Antibody mutations at the surface of a Devosia response regulator

The target was a response regulator from Devosia: MLSAQTILVVEEEFLIALDIQRVLEDHDVGQCVFARSIAEALALRERWSDYGLAIVELQANHADGLELLQGLKAAGLALVVTTADLSLRPGLSGLPDVGILIKPFPEAELVSAIKQALTSVPQNE

The starting antibody Fv, with its heavy chain (HC) and light chain (LC) each numbered sequentially, was: VH: QITLKESGPTLVKPTQTLTLTCTFSGFSLSFFAVNVSWIRQPPGKALEWLASIDYDDEKDYNPSLKSRLTVTKDTSKNQVVLTMTNMDPVDTATYYCARELYNAFVYWGQGTLVTVSS VL: DIQMTQSPSSLSTSVGDRVTITCRASQDIGLLLAWYQQKPGKAPKLLIYDATGLMSGVASRFSGSGSGTDFTFTISSLQPEDVATYFCQQIFTPPLTFGQGTKLEIK

Modelled complex:
């Protein structure tokens, strides 16, 4: 059972965002705040300290997304990354413990990745 | 399964204040973050967006009606409430609440017709 | 405010015909446009998101196209159950605004 957490979901694709919303509501994971772009996620920066976790889609040209992820991690958020880019399967440079979900992924894997990320967030910052 | 239902008076006299309630079923507003909007449609006319309230209680109002509108959330009752002051016969419409994702309205209530007449 | 101008205001055609409805935004909105179907006495139903994306469960005869300021909604072969009013909506920025609607009827 996940505690009441606010989860930032950064996802450009409408149907994928809607599916993530349904999965999180069905599994009572917590509150979700959606950002449709990296720019929208950055506009929420004053709120990042209120969030426990971010689910961030990385695209094929993902330099801006990596910068966002590093900022979110510095703000203390747990991270889950989703991507269609198979080259990210080995992991992200500079973000070694971030779970990566390759699209398409089963909803059970999304829920498991969220639970794992929330239980492994250190209090060392 | 999450559903929405509008309730409130169906007849209002000119100058009176309208209060409409959107009630959610199938989840708790105190636990889930939802963005809710109120939209109206005069008979035979276009939809008009009225107001939105997000999960963080930030509110946004149609500028042409902002002085007359208040939207609030009562999480203990699983409700979002719209108040519209100084009603006029031109405000006769079906009023809807809807859940929003990325500015689109994915889930709608059935709507409630409010008639403003002497 | 972004104005949405929709045409035609009404259209009467035959089962099996191709239907085309247009929507013009008063400024560039990229792909950020939705199309709704509304049957008499019912709430609108979202059919198309992001100008071209089909919602789950929506029949493949419905499609959307366009970008920027000019958008088109198409029914490839009109069916009797498609009698409704169709609305576009910009999903770019508040205040969220809708087209005036196109009432579609069968001859």
């Amino acid at each position: 059972m996940l505690s009441a957490q606010t989860i930032l979901v950064v996802e450009e694709e409408f149907l994928i965002a809607l599916d993530i919303q349904r999965v999180l509501e069905d599994h009572d994971v917590g509150q979700c705040v959606f950002a449709r772009s990296i720019a929208e996620a950055l506009a929420l920066r004053e709120r990042w300290s209120d969030y426990g976790l971010a689910i961030v889609e990385l695209q094929a040209n993902h330099a801006d997304g990596l910068e966002l992820l590093q900022g979110l991690k510095a703000a203390g958020l747990a991270l889950v990354v989703t991507t269609a880019d198979l080259s990210l399967r080995p992991g992200l440079s500079g973000l070694p413990d971030v779970g990566i979900l390759i699209k398409p992924f089963p909803e059970a894997e999304l829920v498991s990745a969220i639970k794992q990320a929330l239980t492994s967030v250190p209090q060392n910052e | 399964q999450i559903t929405l239902k509008e309730s409130g008076p169906t007849l209002v006299k000119p100058t009176q204040t309208l209060t409409l309630t959107c009630t959610f079923s199938g989840f708790s507003l105190s636990f889930f973050a939802v963005n809710v909007s109120w939209i109206r449609q005069p008979p035979g006319k276009a939809l008009e967006w009225l107001a939105s309230i997000d999960y963080d209680d930030e509110k946004d109002y149609n500028p042409s009606l902002k002085s007359r509108l208040t939207v609030t959330k009562d999480t203990s009752k699983n409700q979002v409430v719209l108040t519209m002051t100084n009603m006029d016969p031109v405000d006769t419409a079906t009023y809807y609440c809807a859940r929003e994702l990325y500015n689109a309205f994915v889930y709608w209530g059935q709507g409630t017709l409010v008639t403003v007449s002497s | 405010d972004i104005q949405m101008t929709q045409s035609p205001s009404s259209l009467s055609t035959s089962v099996g015909d191709r239907v085309t409805i247009t929507c013009r935004a008063s400024q560039d909105i990229g792909l950020l446009l939705a199309w709704y179907q509304q049957k008499p006495g019912k709430a609108p139903k979202l059919l198309i998101y992001d100008a071209t994306g089909l919602m789950s469960g929506v029949a493949s005869r419905f499609s959307g196209s366009g970008s920027g300021t000019d958008f088109t909604f198409t029914i490839s072969s009109l069916q009797p159950e498609d009698v409704a009013t169709y609305f576009c909506q910009q999903i770019f920025t508040p205040p969220l605004t809708f087209g005036q609607g196109t009432k579609l009827e069968i001859k």

All structures were predicted, and every binding outcome was computed from them rather than measured.

The first mutant changed E to D at HC position 58 and I to V at LC position 91. HC E58 had formed a salt bridge with target R47, and LC I91 had grazed target R36. Predicted stability was essentially unchanged, so the starting design remained the reference, the best design so far and the parent of the next mutant. HC D58 only brushed target R47, and LC V91 made no lasting contact, suggesting that this salt bridge was dispensable.

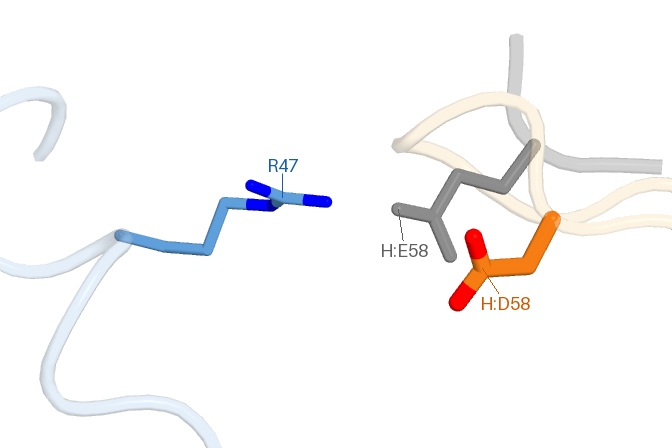
E to D at HC position 58 beside target R47, with the old side chain gray, the new one orange and the target residue blue. Each close-up shows one of several predicted models, with close polar atoms joined by dashes; only those that persist from model to model count as bonds in the text.

Next came F to M at HC position 31 and Y to Q at HC position 55. The phenylalanine had rested against target D28 and G30, while the tyrosine had touched target V33 and hydrogen-bonded to target Y51. The pair was predicted to destabilize the complex greatly and was dropped. The antibody could not be placed reliably, leaving its new contacts unknown. Losing either aromatic ring might have been responsible.

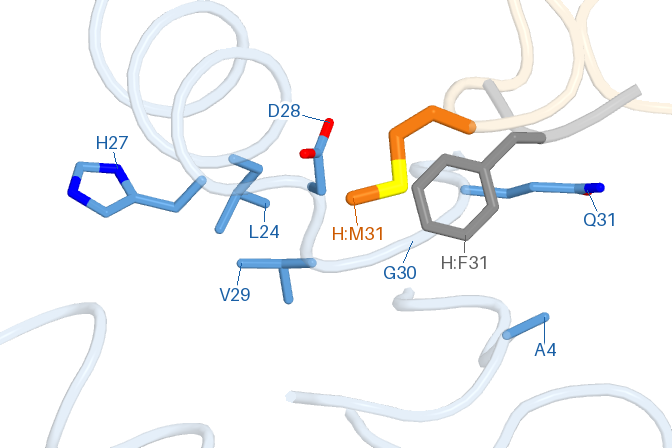
F to M at HC position 31, overlaid on the reference pose near target D28, G30 and Q31.

The third mutant combined L to R at HC position 29 with Y to F at HC position 102. The leucine had made no lasting contact. The tyrosine, in CDR-H3, had lain against target F14, A17, F34, A35 and R36 and hydrogen-bonded to the backbone of target E11. The result was computed to be favorable, and this mutant became the reference. HC R29 reached target D28, while HC F102 kept most of the packing but lost the hydrogen bond and the contact with target A35. A positive charge near an acid may have helped, as may removing a hydroxyl from largely nonpolar surroundings.

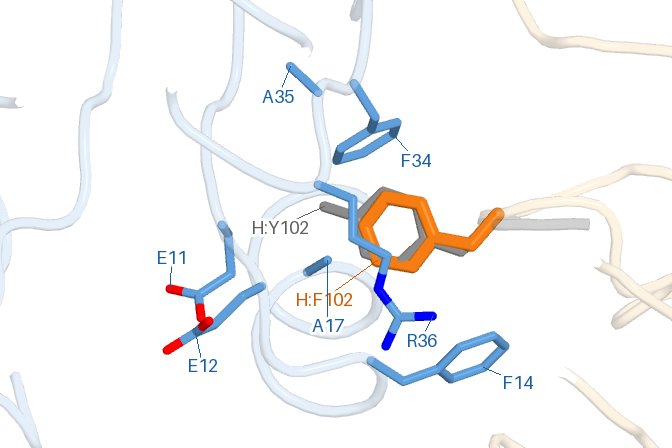
Y to F at HC position 102 among target E11, F14, A17, F34 and R36.

A to D at HC position 104 was then paired with Y to F at HC position 107. These CDR-H3 residues had touched target F14 and L18, respectively. The combination was computed to be strongly unfavorable and was discarded. Both contacts persisted, so they did not explain the loss. One plausible cost was stripping water from a charged aspartate beside the target's F14 ring.

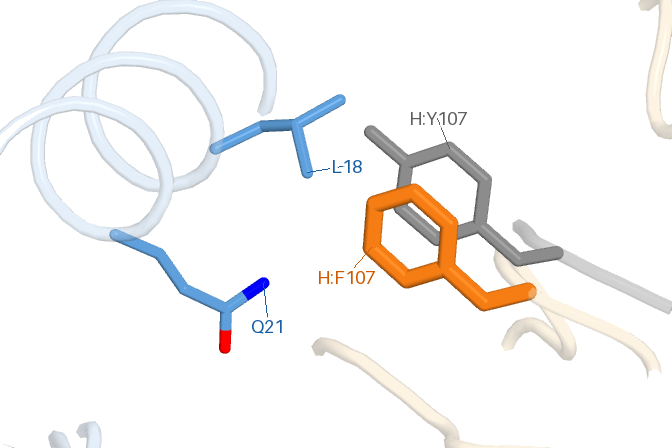
Y to F at HC position 107 near target L18 and Q21.

The fifth mutant carried F to L at HC position 31 and A to M at HC position 104. In the reference, the phenylalanine only skimmed target Q31, and the alanine touched target F14. These mutations were predicted to stabilize the complex, and both entered the reference. HC L31 had no persistent partner, while HC M104 stayed against target F14. Elsewhere, HC F102 gained contact with target A35, and LC M55 with target L15. The longer, flexible methionine may have filled out this hydrophobic patch, although it was not tested alone.

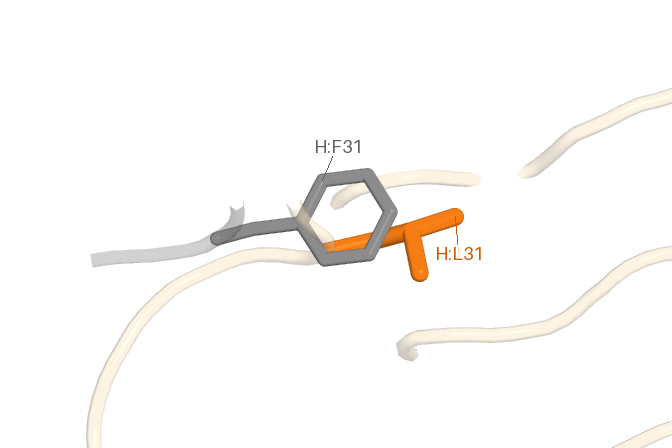
F to L at HC position 31, with no target residue near enough to draw.

The next mutations were Y to H at HC position 55 and D to A at HC position 56, both in CDR-H2. The tyrosine had engaged target V33 and Y51, and the aspartate had formed a salt bridge with target R47. The computed effect was about neutral, and the reference stood. HC H55 still touched target V33 but lacked the hydrogen bond to target Y51, and HC A56 hardly reached target R47. Neither polar interaction appeared essential.

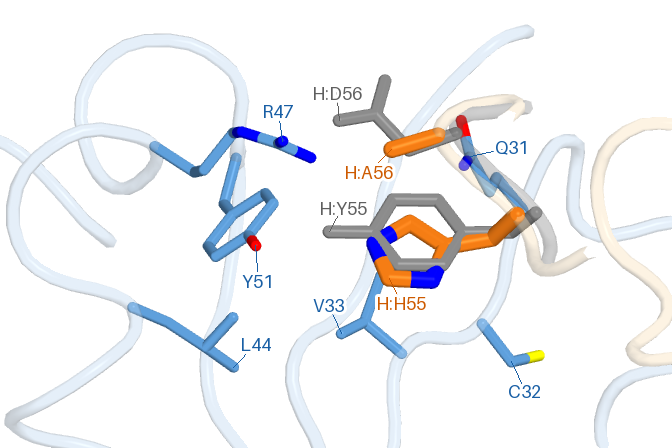
Y to H at HC position 55 and D to A at HC position 56 near target V33, R47 and Y51.

The seventh mutant introduced A to M at HC position 33 and Y to W at HC position 55. The alanine had touched target Q31, and the tyrosine target V33 and Y51. Predicted stability scarcely moved, so neither mutation was kept. HC M33 spread across target L24, E25, V29 and C32, and HC W55 covered target Q31, V33 and Y51. This region apparently had room for larger side chains without rewarding the added contact.

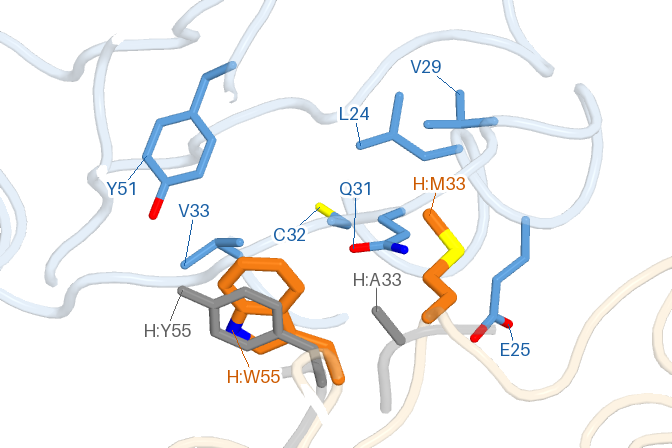
Y to W at HC position 55 and A to M at HC position 33 near target L24, E25, Q31, V33 and Y51.

In CDR-H1, R to H at HC position 29 accompanied F to G at HC position 32. The arginine by now formed a salt bridge with target D28, whereas the phenylalanine only grazed target G30. The pair was computed to be roughly neutral and was not adopted. HC H29 lost hold of the target, HC G32 brushed target G30, Q31 and C32, and HC A33 gained contact with target C32. Either the salt bridge mattered little or the adjusted loop compensated for it.

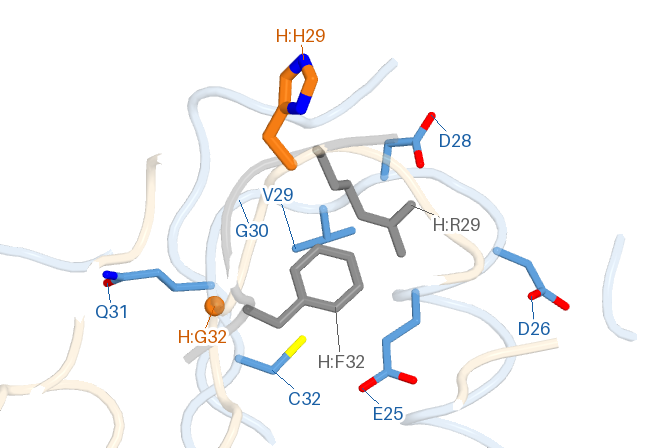
F to G at HC position 32 and R to H at HC position 29 near target D28, G30, Q31 and C32.

The ninth mutant changed D to Q at HC position 56 and L to Y at HC position 101. The aspartate had paired with target R47, and the leucine had nestled among target F14, A17, L18 and F34. A large destabilization was predicted, and the reference was retained. HC Q56 hydrogen-bonded to target R47. HC Y101 lost target A17 and hydrogen-bonded to target Q21, while HC R99 lost its own bond to that glutamine and LC L46 left target F14. The bulkier ring probably disturbed a site that fitted leucine.

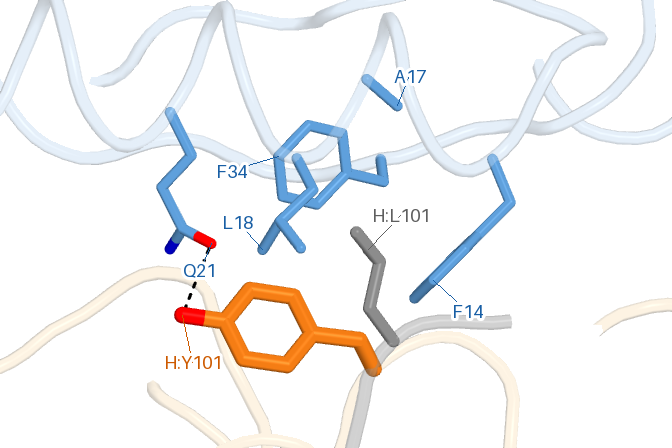
L to Y at HC position 101 among target F14, A17, L18, Q21 and F34.

F to K at HC position 32 was next combined with R to Y at HC position 99. The phenylalanine had lightly touched target G30, while the arginine had a hydrogen bond to target Q21 and a salt bridge to target E25. This mutant was computed to be highly unfavorable and was set aside. HC K32 found no stable partner, and HC Y99 kept the hydrogen bond without the salt bridge. Contacts also vanished between HC I2 and target E25, HC L101 and target A17, and HC F102 and target A35. Losing the charge pair may have loosened the surrounding interface.

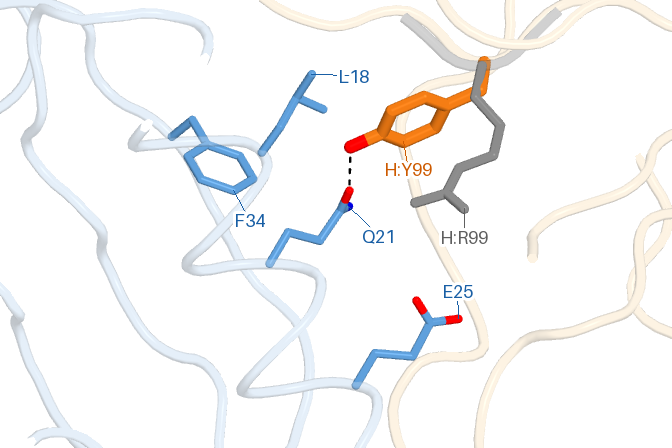
R to Y at HC position 99 near target L18, Q21, E25 and F34.

The eleventh mutant had Y to E at HC position 55 and D to G at LC position 50. The tyrosine had contacted target V33 and Y51, and the aspartate had formed a salt bridge with target R36. The mutations were predicted to destabilize the complex severely and were not kept. No dependable binding geometry emerged. A carboxylate would likely suit the target's V33 poorly, and glycine could not pair with its R36, but the two costs could not be separated.

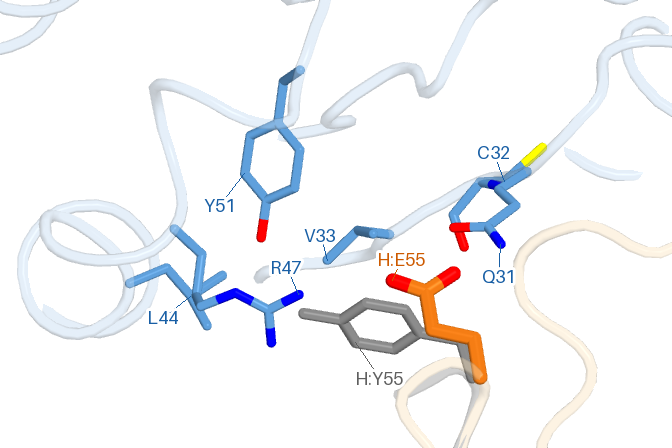
Y to E at HC position 55, overlaid on the reference pose near target V33, R47 and Y51.

R to L at HC position 29 and M to A at HC position 104 then restored two starting residues. The arginine had paired with target D28, and the methionine had leaned on target F14. The reversal was computed to be very unfavorable, so the reference held. HC L29 made no lasting contact, though HC A104 still touched target F14. HC I2, HC F102 and LC M55 lost target E25, A35 and L15, respectively. Since an earlier mutant had tolerated losing HC R29, methionine seemed the more important residue, although neither was isolated.

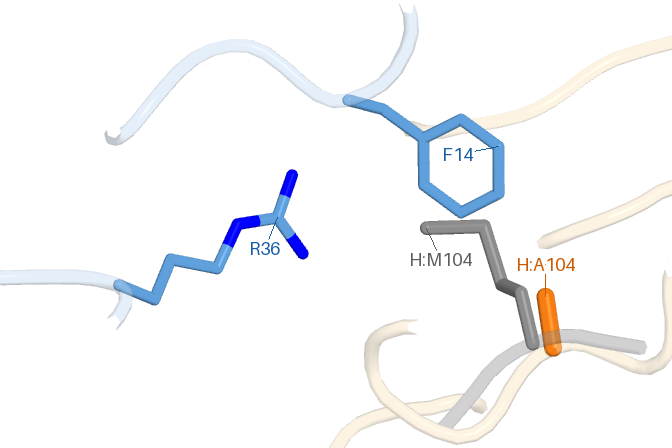
M to A at HC position 104 beside target F14 and R36.

The thirteenth mutant joined F to G at HC position 32 with D to A at HC position 56. The former residue had skimmed target G30, and the latter had formed a salt bridge with target R47. No appreciable change in stability was predicted, and the reference stayed. Only glancing contacts remained, from HC G32 to target G30, Q31 and C32 and from HC A56 to target R47. Both original side chains again looked dispensable.

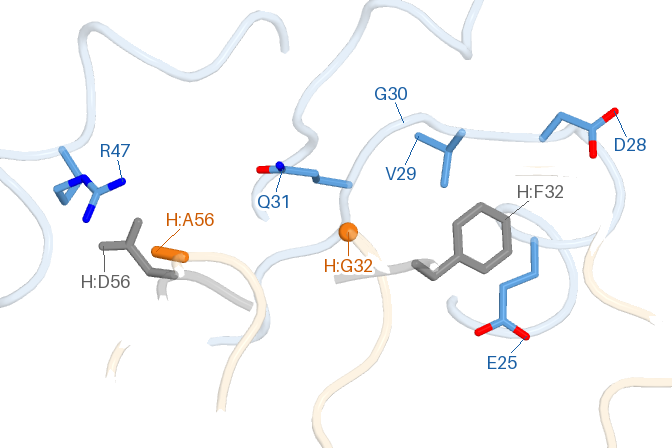
F to G at HC position 32 and D to A at HC position 56 near target G30, Q31 and R47.

Another mutant paired R to Y at HC position 99 with Y to F at HC position 107. The arginine had engaged target Q21 and E25, and the tyrosine had just reached target L18. The pair was predicted to destabilize the complex sharply and was dropped. HC Y99 hydrogen-bonded to target Q21, and HC F107 had no lasting contact. The backbone of HC S28 gained a hydrogen bond to target E25, but HC I2, HC L101 and LC M55 lost target E25, A17 and L15, respectively. The missing salt bridge was again a likely cause, though both mutants containing HC F107 had also fared poorly.

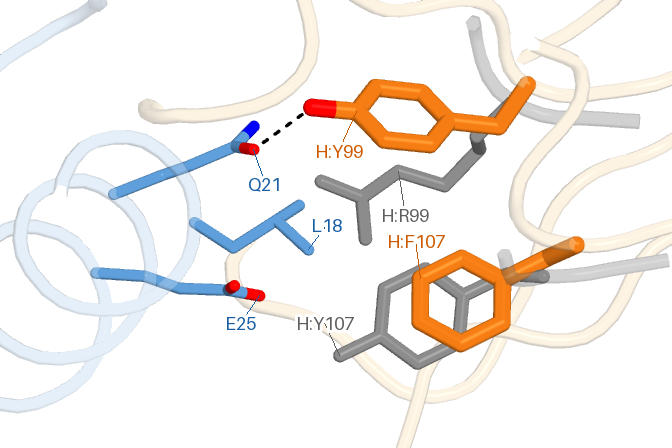
R to Y at HC position 99 and Y to F at HC position 107 near target L18, Q21 and E25.

The fifteenth mutant changed A to S at HC position 33 and Y to H at HC position 55. The alanine had met target Q31, and the tyrosine target V33 and Y51. The computed outcome was about even, leaving the reference in place. HC S33 hydrogen-bonded to the backbone of target C32. HC H55 lay against target Q31 and V33, with its backbone hydrogen-bonded to that glutamine. A ring beside the valine again seemed sufficient.

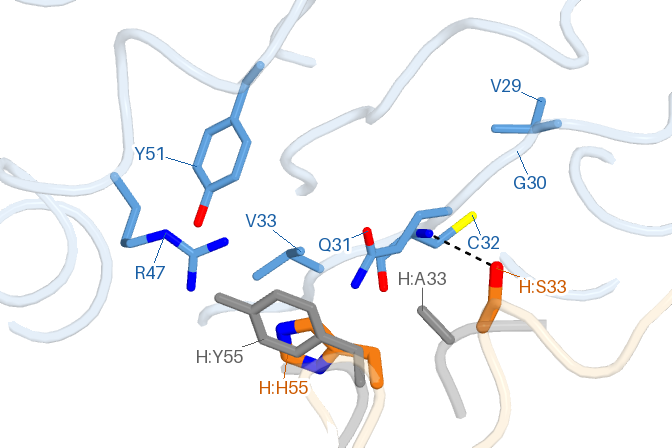
Y to H at HC position 55 and A to S at HC position 33 near target Q31, C32, V33 and Y51.

A to M at HC position 33 was then tried with L to Y at HC position 101. The alanine had touched target Q31, and the leucine target F14, A17, L18 and F34. Computed to be strongly unfavorable, the pair was discarded. HC M33 contacted target E25, G30 and Q31. Once more HC Y101 lost target A17, and LC L46 lost target F14. Because HC M33 had been tolerated earlier, the tyrosine was the likelier cause.

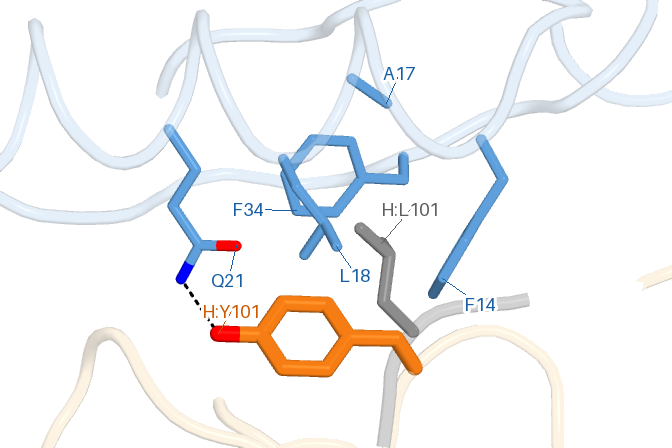
L to Y at HC position 101 beside target F14, A17, L18, Q21 and F34.

The seventeenth mutant carried L to W at HC position 101 and F to I at HC position 102. Together, the old residues had covered target F14, A17, L18, F34, A35 and R36. The mutations were predicted to destabilize the complex greatly and were not adopted. The placement was too uncertain to assign contacts. Tryptophan may have crowded the leucine site, and branched isoleucine may have been a poor substitute for a flat ring.

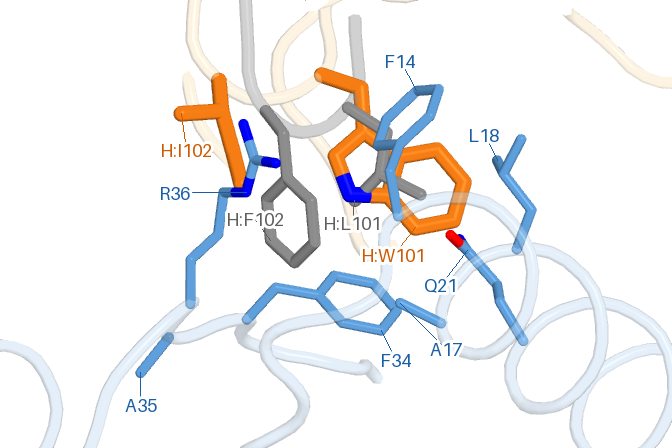
L to W at HC position 101 and F to I at HC position 102 among target F14, A17, L18, F34 and R36.

The best design overall was the fifth mutant, with a confidently modelled interface and a complex predicted to be far more stable than the starting one. Its HC carried L to R at position 29, F to L at position 31, Y to F at position 102 and A to M at position 104.

Its sequence was: VH: QITLKESGPTLVKPTQTLTLTCTFSGFSRSLFAVNVSWIRQPPGKALEWLASIDYDDEKDYNPSLKSRLTVTKDTSKNQVVLTMTNMDPVDTATYYCARELFNMFVYWGQGTLVTVSS VL: DIQMTQSPSSLSTSVGDRVTITCRASQDIGLLLAWYQQKPGKAPKLLIYDATGLMSGVASRFSGSGSGTDFTFTISSLQPEDVATYFCQQIFTPPLTFGQGTKLEIK

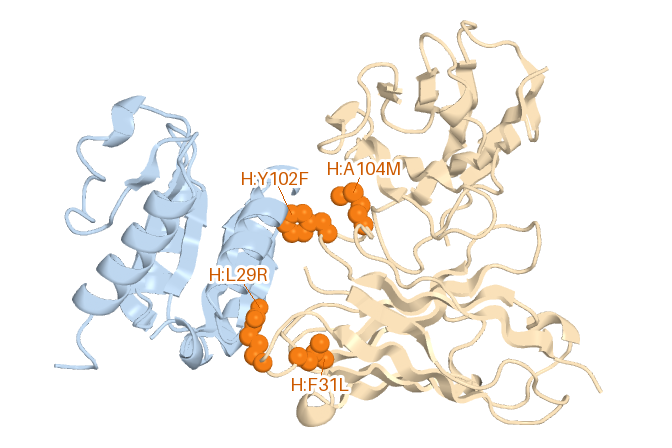
The whole final complex, with the target pale blue, the binder pale orange and the side chains that differ from the start as orange spheres.

Taken together, the predictions favored close, nonpolar coverage of target F14 and nearby L15, A17, L18 and F34. Leucine at HC 101, phenylalanine at HC 102 and methionine at HC 104 supplied it, supported by HC V106 and LC L46, Y49 and M55. Around this patch, they favored arginine at HC 99 facing target Q21 and E25, and an aromatic ring at HC 55 against target V33, whether tyrosine, histidine or tryptophan. The best design also paired LC D50 with target R36 and HC R29 with target D28, although the latter pairing appeared replaceable. HC positions 32, 33, 56 and 58 accepted some substitutions with little predicted effect.

Because mutations always came in pairs, these individual preferences remained inferences. The predictions argued against large rings at HC 101, aspartate at HC 104, tyrosine at HC 99, and glutamine or glutamate at HC 55. They favored a well-fitted hydrophobic center with its neighboring charge pairs intact over extra contacts at the edge.